The surface this nanobody covers is mostly β-strand with a few loop residues at its edge. A greasy patch of methionine, valine and phenylalanine sits beside polar and acidic side chains, so a binder has to offer both oily contact and well-placed polar or positive groups. The target is a DUF2642 domain-containing protein from Bacillaceae.

Target sequence: MGRHVEKKHNISCKGDCLCRILKKYIQSVVTIRTKSGDILMGELQRVTKDCCVNIIEQEMVTPFVSDRLTVIRCEDIESFSVELSV

Starting nanobody: QVQLQESGGGLVQPGGSLRLSCAASGSVSNINFAGWYRQAPGKQREPVAISYSNGITQYAEPVKGRFTISRDNAQNKVYLQMNSLKPEDTAVYYCWLREGGERDGSWGQGTQVTVSS

Structure prediction before any mutation:
């Protein structure tokens, strides 16, 4: 049973459970484990319509703390965690 | 707009300790990043310690094991415990905070720390 799939421009994040839940934590610090085993930590900036996740990572570099934008595809996320307030 | 006020600086002998405080006031929401920077005479301002809202901390190599950053979120305060102070630690220390969604954050006016015999 061979069938061609619809073009990428119709991709929606509403069907992705991780990214649908992740959207609730925009502007929070999140930790993401990728399927490749990488661990990413930063402030969640947004989840795009194209199912990408934008994270602002902080690095201590001289002379200032530097911001780095890291972009991950939703399909590459295995799990995430966020610290909830007490 | 967040306003920051440092306190706790002063003159201390080598080997001594100081605890710096930073009080945040104004319209304070979730503080995702908090930190301490320092600037010695003739040098550029450099990061010393950073605290993330999830409890993770980072330290510059020269201060690891001697300085501890901590937070009191209920009082919107950030602290820097400085132990085993050395003359090389002499600098103006600045508090820095950044709320979620902000790009630049807010700086305090600084407090002088002098380590001398």

Numbering simply counts along each chain, so it won't match antibody schemes. Nothing here was tested at the bench: the structures are computed, and so is every verdict on binding.

In the starting model, the binder's first loop (CDR1) put the side chains of Asn30 and Asn32 in hydrogen bonds to the backbone of the target's Gln27. Asn32 also bonded to Glu43 and packed on Val29, while Phe33 lay on Glu43 and Gln58. Pro47 (framework) and Ile50 (CDR2) covered the greasy patch around Met60 and Val65, and CDR2's Tyr52 and Ile56 met Met41. In CDR3, Arg98 formed a salt bridge with Asp67 and Gly101 a backbone hydrogen bond to Glu43. That was the first incumbent.

## Round 1: Phe33Leu/Asn54His

Model output for Phe33Leu/Asn54His: severely impaired binding to the target, so the incumbent stayed. Phe33 had packed on the target's Glu43 and Gln58, and Asn54, in CDR2, had only grazed Val29, Thr31, Met41 and Glu83. The model could not place the variant reliably, so there are no new contacts to read. Leucine is oily but not aromatic, which may matter at 33; the pair can't be separated.

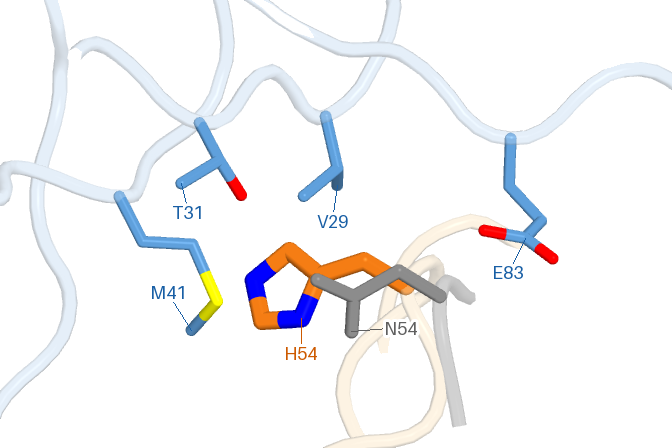
Close-up of Asn54His, laid onto the earlier design's pose, with the old side chain gray, the new one orange and the target's Val29, Thr31, Met41 and Glu83 blue. Throughout, dashed lines are the polar contacts of just the one model drawn; the text goes by what most predictions agree on, which may be fewer bonds.

## Round 2: Phe33Ser/Arg103Asn

The Phe33Ser/Arg103Asn variant, modelled in complex with the target, was seemingly a much weaker binder, and the incumbent stayed. Serine is small and polar, so it probably couldn't replace the ring's contact with Glu43 and Gln58. Arg103, in CDR3, had made only slight contact with the target's Asp67, and its mutation also removed a positive charge. Again, no trustworthy pose came back.

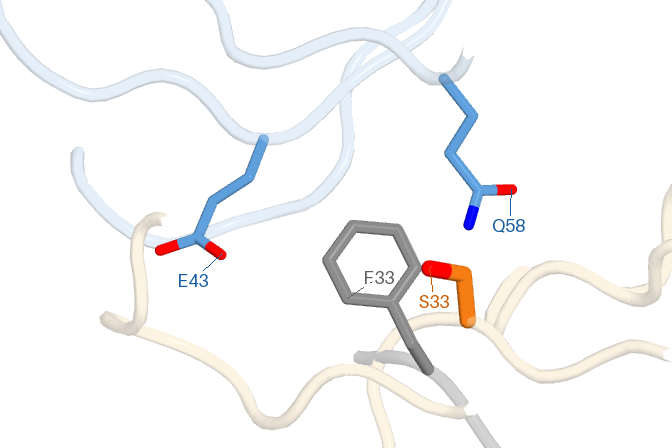
Close-up of Phe33Ser near the target's Glu43 and Gln58.

## Round 3: Ile56Val/Gly105Lys

In the Ile56Val/Gly105Lys variant, the interaction with the target was predicted to be greatly strengthened, and this became the new incumbent. Val56 still packed on the target's Met41, as Ile56 had. At 105, in CDR3, glycine had no steady contact, whereas lysine lightly touched Gln58 and Val65. My inference is that a long, positive side chain suits this partly acidic area, though the round doesn't isolate it from the change at 56.

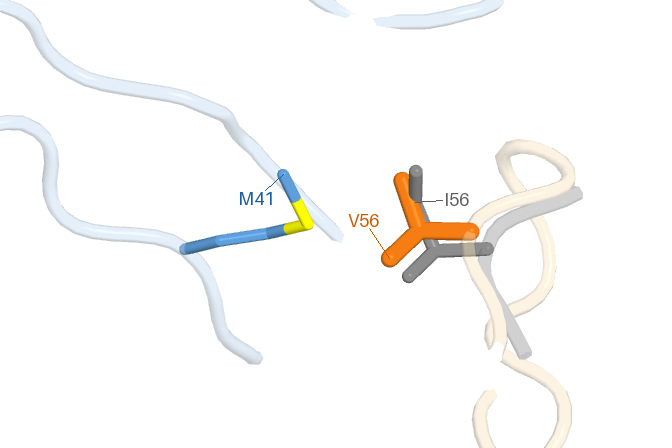
Close-up of Ile56Val beside the target's Met41.

## Round 4: Phe33Arg/Val56Tyr/Gly101Ser

Predicted binding to the target, given Phe33Arg/Val56Tyr/Gly101Ser, dropped sharply, so the incumbent stayed. In the incumbent, Phe33 now packed on Val29, Gly42, Glu43 and Gln58. Val56 sat on Met41, and Gly101 held its backbone hydrogen bond to Glu43. None of these could be followed into the variant, which had no dependable pose. Arginine could in principle attract Glu43, but it gives up the aromatic ring, a plausible part of the loss.

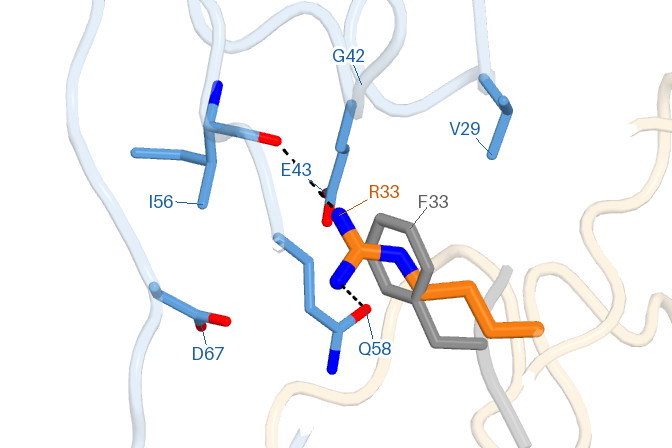
Close-up of Phe33Arg with the target's Val29, Gly42, Glu43, Ile56, Gln58 and Asp67.

## Round 5: Tyr52Phe/Asn54Gly

For binding to the target, Tyr52Phe/Asn54Gly was predicted to be harmful, though not drastically, and the incumbent stayed. Tyr52 had packed on Met41 and Gln58 and hydrogen-bonded to Gln58's backbone. Phe52 kept only the Met41 contact, as expected for a ring without a hydroxyl. Gly54 touched Glu83 alone, losing Asn54's light contacts with Val29, Thr31 and Met41. Ser53 newly packed on Val29, which evidently didn't compensate in the prediction.

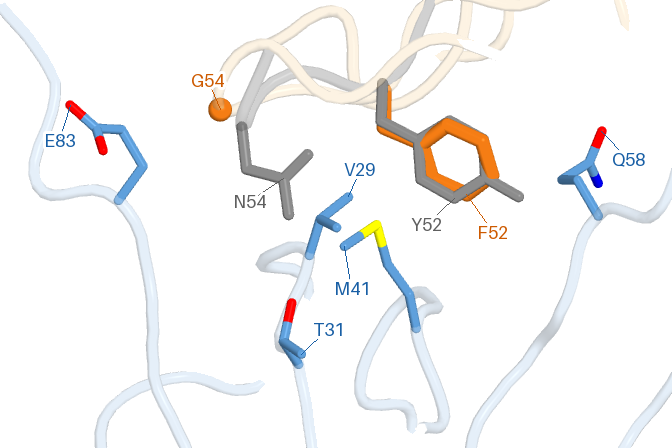
Close-up of Tyr52Phe and Asn54Gly with the target's Val29, Thr31, Met41, Gln58 and Glu83.

## Round 6: Asn32Arg/Tyr59Met/Gly100Ser

With Asn32Arg/Tyr59Met/Gly100Ser, the binder was predicted to be far looser than the incumbent, which stayed. Asn32 had been doing three jobs: bonding to Gln27's backbone, bonding to Glu43 and packing on Val29. Tyr59 (CDR2) had brushed Met60, and Gly100 (CDR3) had brushed Gln27 and Glu43. The variant's pose was unreliable. Arginine is much larger than asparagine, so it may not fit the same role, but three mutations share the blame.

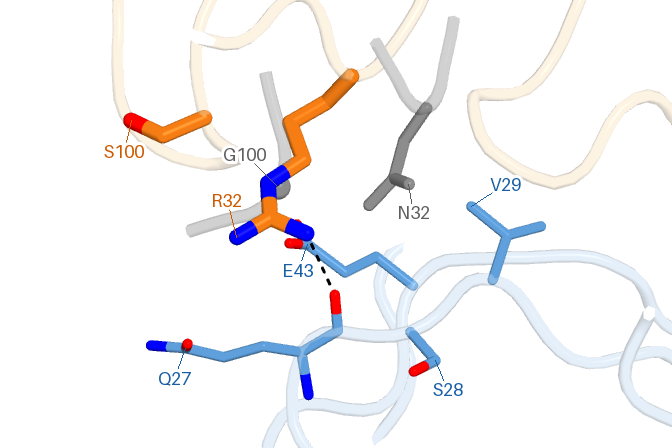
Close-up of Asn32Arg and Gly100Ser near the target's Gln27, Ser28, Val29 and Glu43.

## Round 7: Phe33Tyr/Asn54Gly

Model output for Phe33Tyr/Asn54Gly: impaired binding to the target, by a clear but not extreme margin. The incumbent stayed. Tyr33 gained hydrogen bonds to the backbone of Glu43 and Ile56 and still packed on Glu43 and Gln58, but it lost Phe33's packing on Val29 and Gly42. Gly54 again touched only Glu83. The extra polar bonds seemingly didn't repay the lost contacts, although either mutation could be responsible.

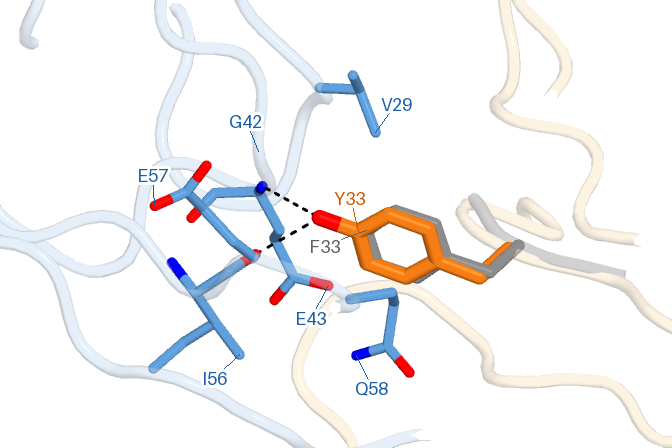
Close-up of Phe33Tyr with the target's Val29, Gly42, Glu43, Ile56, Glu57 and Gln58.

## Round 8: Asn30Lys/Gly100Ala

The Asn30Lys/Gly100Ala variant, modelled in complex with the target, was seemingly about equal to the incumbent as a binder, so the incumbent stayed. Asn30 no longer had a steady contact in the incumbent, and Lys30 merely grazed Ser28. Ala100 packed on Gln27, where glycine had only brushed it and Glu43. Elsewhere, Lys105 gained packing on Val65 while Pro47 lost Phe64. These small gains and losses may roughly cancel.

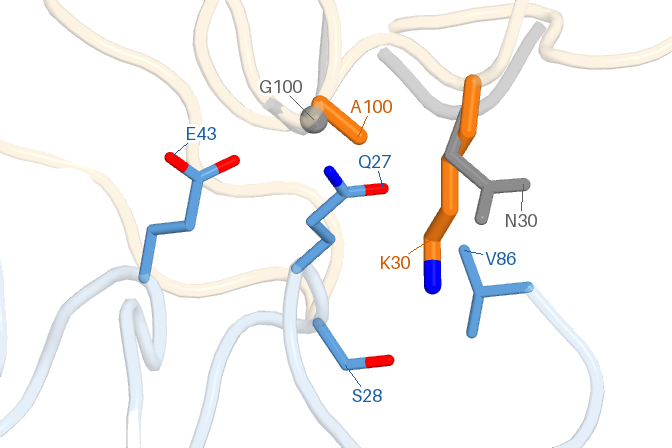
Close-up of Gly100Ala and Asn30Lys with the target's Gln27, Ser28, Glu43 and Val86.

## Round 9: Asn32His/Phe33Lys/Arg98Asn

In the Asn32His/Phe33Lys/Arg98Asn variant, the interaction with the target was predicted to be greatly weakened, and the incumbent stayed. This hit Asn32's hydrogen bonds, Phe33's packing and Arg98's salt bridge with Asp67 all at once. Asparagine has no charge, so it can't keep that salt bridge. With no reliable pose, the three losses can't be weighed separately.

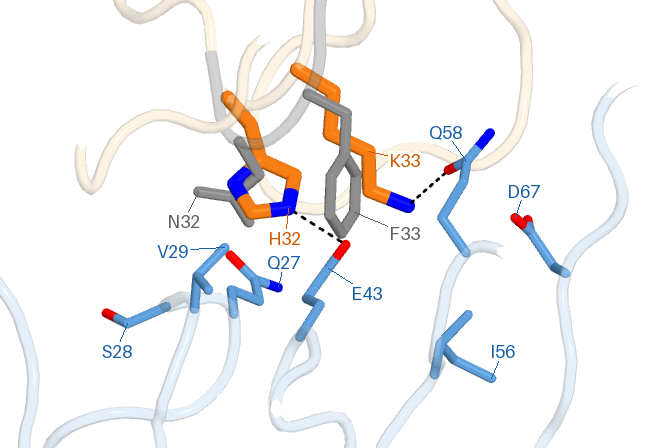
Close-up of Asn32His and Phe33Lys with the target's Gln27, Ser28, Val29, Glu43, Ile56, Gln58 and Asp67.

## Round 10: Asn32Gly/Ile50Leu/Ser53Trp

Predicted binding to the target, given Asn32Gly/Ile50Leu/Ser53Trp, fell steeply, so the incumbent stayed. Glycine has no side chain to replace Asn32's bonds to Gln27 and Glu43, a likely contributor. Ile50 had packed on Met60 and Val65, and leucine is similarly oily, so its own effect is unclear. Ser53 had lightly touched Val29 before tryptophan added much more bulk. The pose was too uncertain to say more.

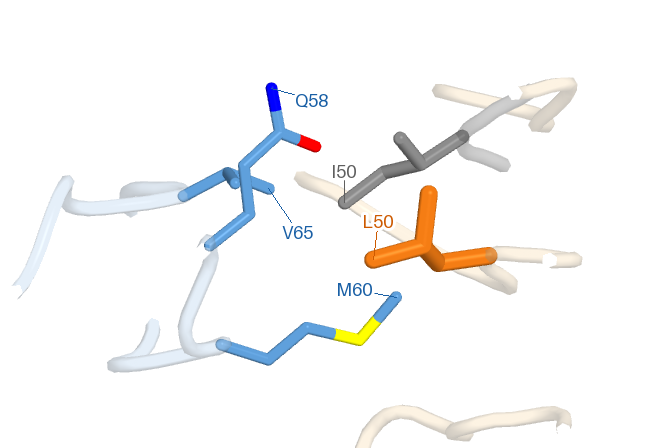
Close-up of Ile50Leu near the target's Gln58, Met60 and Val65.

## Round 11: Asn32Tyr/Ser53Thr

For binding to the target, Asn32Tyr/Ser53Thr was predicted to be very harmful, and the incumbent stayed. Tyrosine can hydrogen-bond, but it is far bulkier than the asparagine that served Gln27, Val29 and Glu43, so size is a reasonable suspect. Ser53Thr was a modest change at a residue that only skimmed Val29. No dependable pose was available to check either idea.

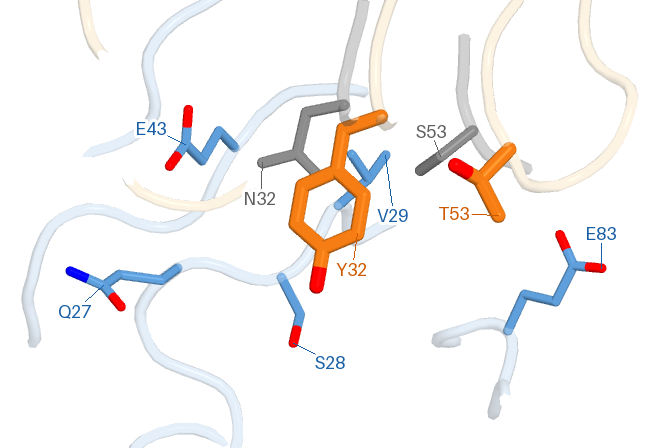
Close-up of Asn32Tyr and Ser53Thr with the target's Gln27, Ser28, Val29, Glu43 and Glu83.

## Round 12: Asn32Ser/Phe33Ile

With Asn32Ser/Phe33Ile, the binder was predicted to be far looser than the incumbent, which stayed. This time the contacts could be read. Ser32 kept the hydrogen bond to Glu43 but lost Gln27's backbone and Val29, consistent with its shorter side chain. Ile33 packed only on Gln58, losing Val29, Gly42 and Glu43. Tyr37's bond to Val65's backbone and Pro47's contact with Pro63 also went. New contacts from Pro47 to Val61, Tyr52 to Val29 and Arg98 to Glu43 (a salt bridge) didn't rescue the prediction.

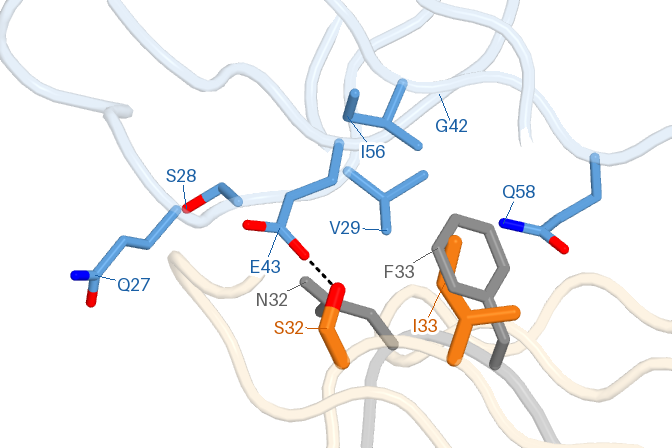
Close-up of Phe33Ile and Asn32Ser with the target's Gln27, Ser28, Val29, Gly42, Glu43, Ile56 and Gln58.

## Round 13: Asn32Ser/Ser53Thr/Asn54Tyr

Model output for Asn32Ser/Ser53Thr/Asn54Tyr: severely impaired binding to the target, leaving the incumbent in place. Asn32 again gave up its place against Gln27, Val29 and Glu43, and serine's shorter reach may again have hurt. Tyr54 put a large ring where asparagine had lightly touched Val29, Thr31, Met41 and Glu83. Without a reliable pose, its share can't be separated from the others.

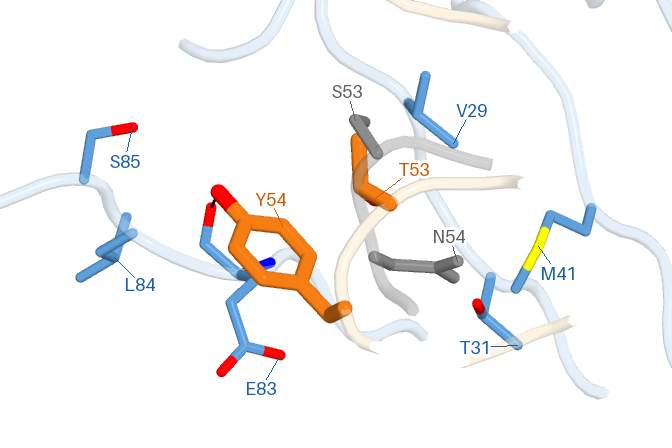
Close-up of Asn54Tyr and Ser53Thr with the target's Val29, Thr31, Met41, Glu83, Leu84 and Ser85.

## Round 14: Val56Ile/Gly100Ala

The Val56Ile/Gly100Ala variant, modelled in complex with the target, was seemingly on par with the incumbent, which stayed. Ile56 packed on Met41 just as Val56 had, which fits two oily side chains of similar size. Ala100 packed on Gln27. Arg98 added a salt bridge with Glu43, and Lys105 gained one with Asp67 plus a hydrogen bond to Gln58. Why those additions brought no predicted gain isn't clear from the contacts.

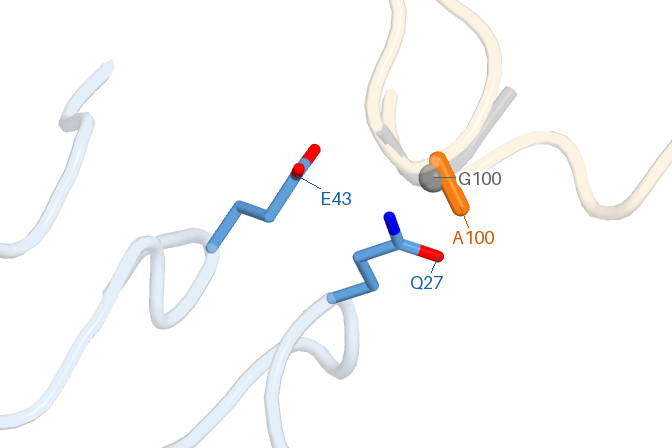
Close-up of Gly100Ala near the target's Gln27 and Glu43.

## Round 15: Glu99Gly/Arg103Leu/Asp104Glu

In the Glu99Gly/Arg103Leu/Asp104Glu variant, the interaction with the target was predicted to be strengthened, and this became the new incumbent. The mutated CDR3 residues barely changed their own contacts: 99 still skimmed Glu43, 103 still skimmed Asp67, and 104 had no steady contact. Nearby, Arg98 added a salt bridge with Glu43 and packing on Asp67, and Gln44 packed on Pro63. Removing the negative charge at 99, close to the target's acidic Glu43, may have helped, but the trio wasn't split.

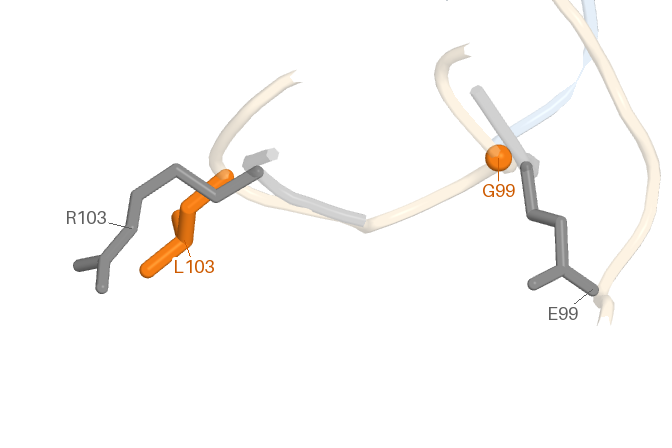
Close-up of Glu99Gly and Arg103Leu, with no target residue close enough to be drawn.

## Round 16: Tyr59Phe/Gly100Ala

Predicted binding to the target, given Tyr59Phe/Gly100Ala, rose, and the variant replaced the incumbent. Phe59 still only brushed Met60, and Ala100 still only brushed Gln27 and Glu43, while Pro47 lost its packing on Pro63. The contacts don't really explain the gain. A less polar ring beside greasy Met60 is one possibility. Gly100Ala had twice come out level in other pairings, but on an earlier incumbent, so it can't be ruled out.

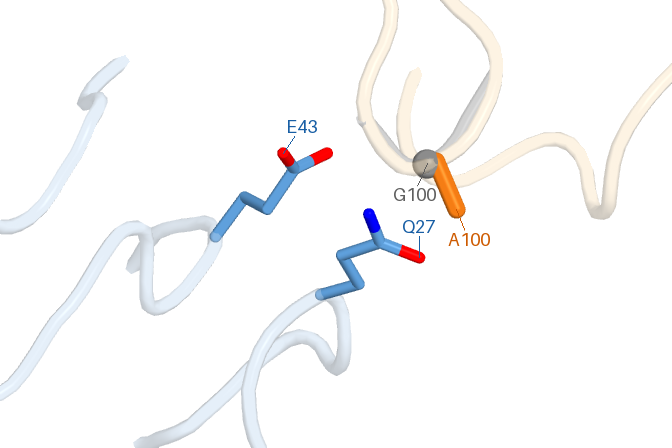
Close-up of Gly100Ala near the target's Gln27 and Glu43.

## Where it ended up

The round 16 variant was the best overall, predicted to bind far better than the starting nanobody. It carried Ile56Val, Tyr59Phe, Glu99Gly, Gly100Ala, Arg103Leu, Asp104Glu and Gly105Lys.

Final nanobody: QVQLQESGGGLVQPGGSLRLSCAASGSVSNINFAGWYRQAPGKQREPVAISYSNGVTQFAEPVKGRFTISRDNAQNKVYLQMNSLKPEDTAVYYCWLRGAGELEKSWGQGTQVTVSS

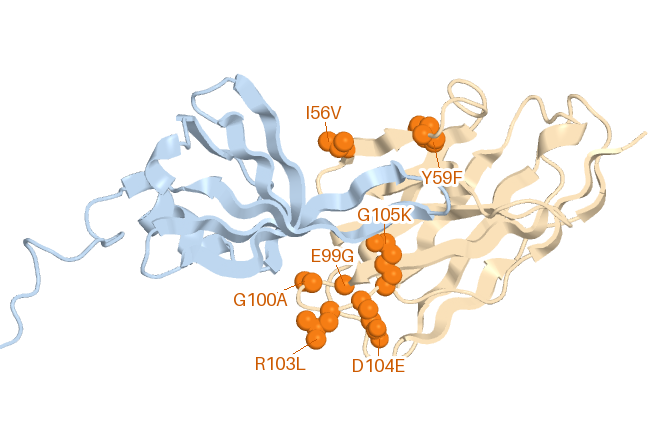
The whole final complex, with the target pale blue, the binder pale orange and the side chains that differ from the start shown as orange spheres.

## What this target wants from a binder

The predictions favor keeping Asn32, a compact polar side chain that reaches Gln27's backbone and Glu43 while packing on Val29. Every replacement tried there did much worse, always alongside other mutations. They also favor phenylalanine at 33: smaller, charged and merely oily substitutes all fell far behind, and even tyrosine lost ground, though never tested alone.

Around Met60, Val65 and Phe64, the final model uses Pro47, Ile50 and Trp107, so oily side chains look suitable. At 56, valine and isoleucine both served against Met41. Tyr52 looks worth keeping, with the caveat that its one replacement came with Asn54Gly.

Near Glu43 and Asp67, positive charge is favored. In the final model Arg98 bridges both acids, while Lys105 pairs with Asp67 and also bonds to Gln58. Position 103 didn't need its arginine, since leucine appeared in a better-scoring trio. The predictions advise against disturbing Asn32 or Phe33, and give reason for caution about removing Arg98's charge or adding negative charge beside Glu43. Whether any of this holds in a tube is still unknown.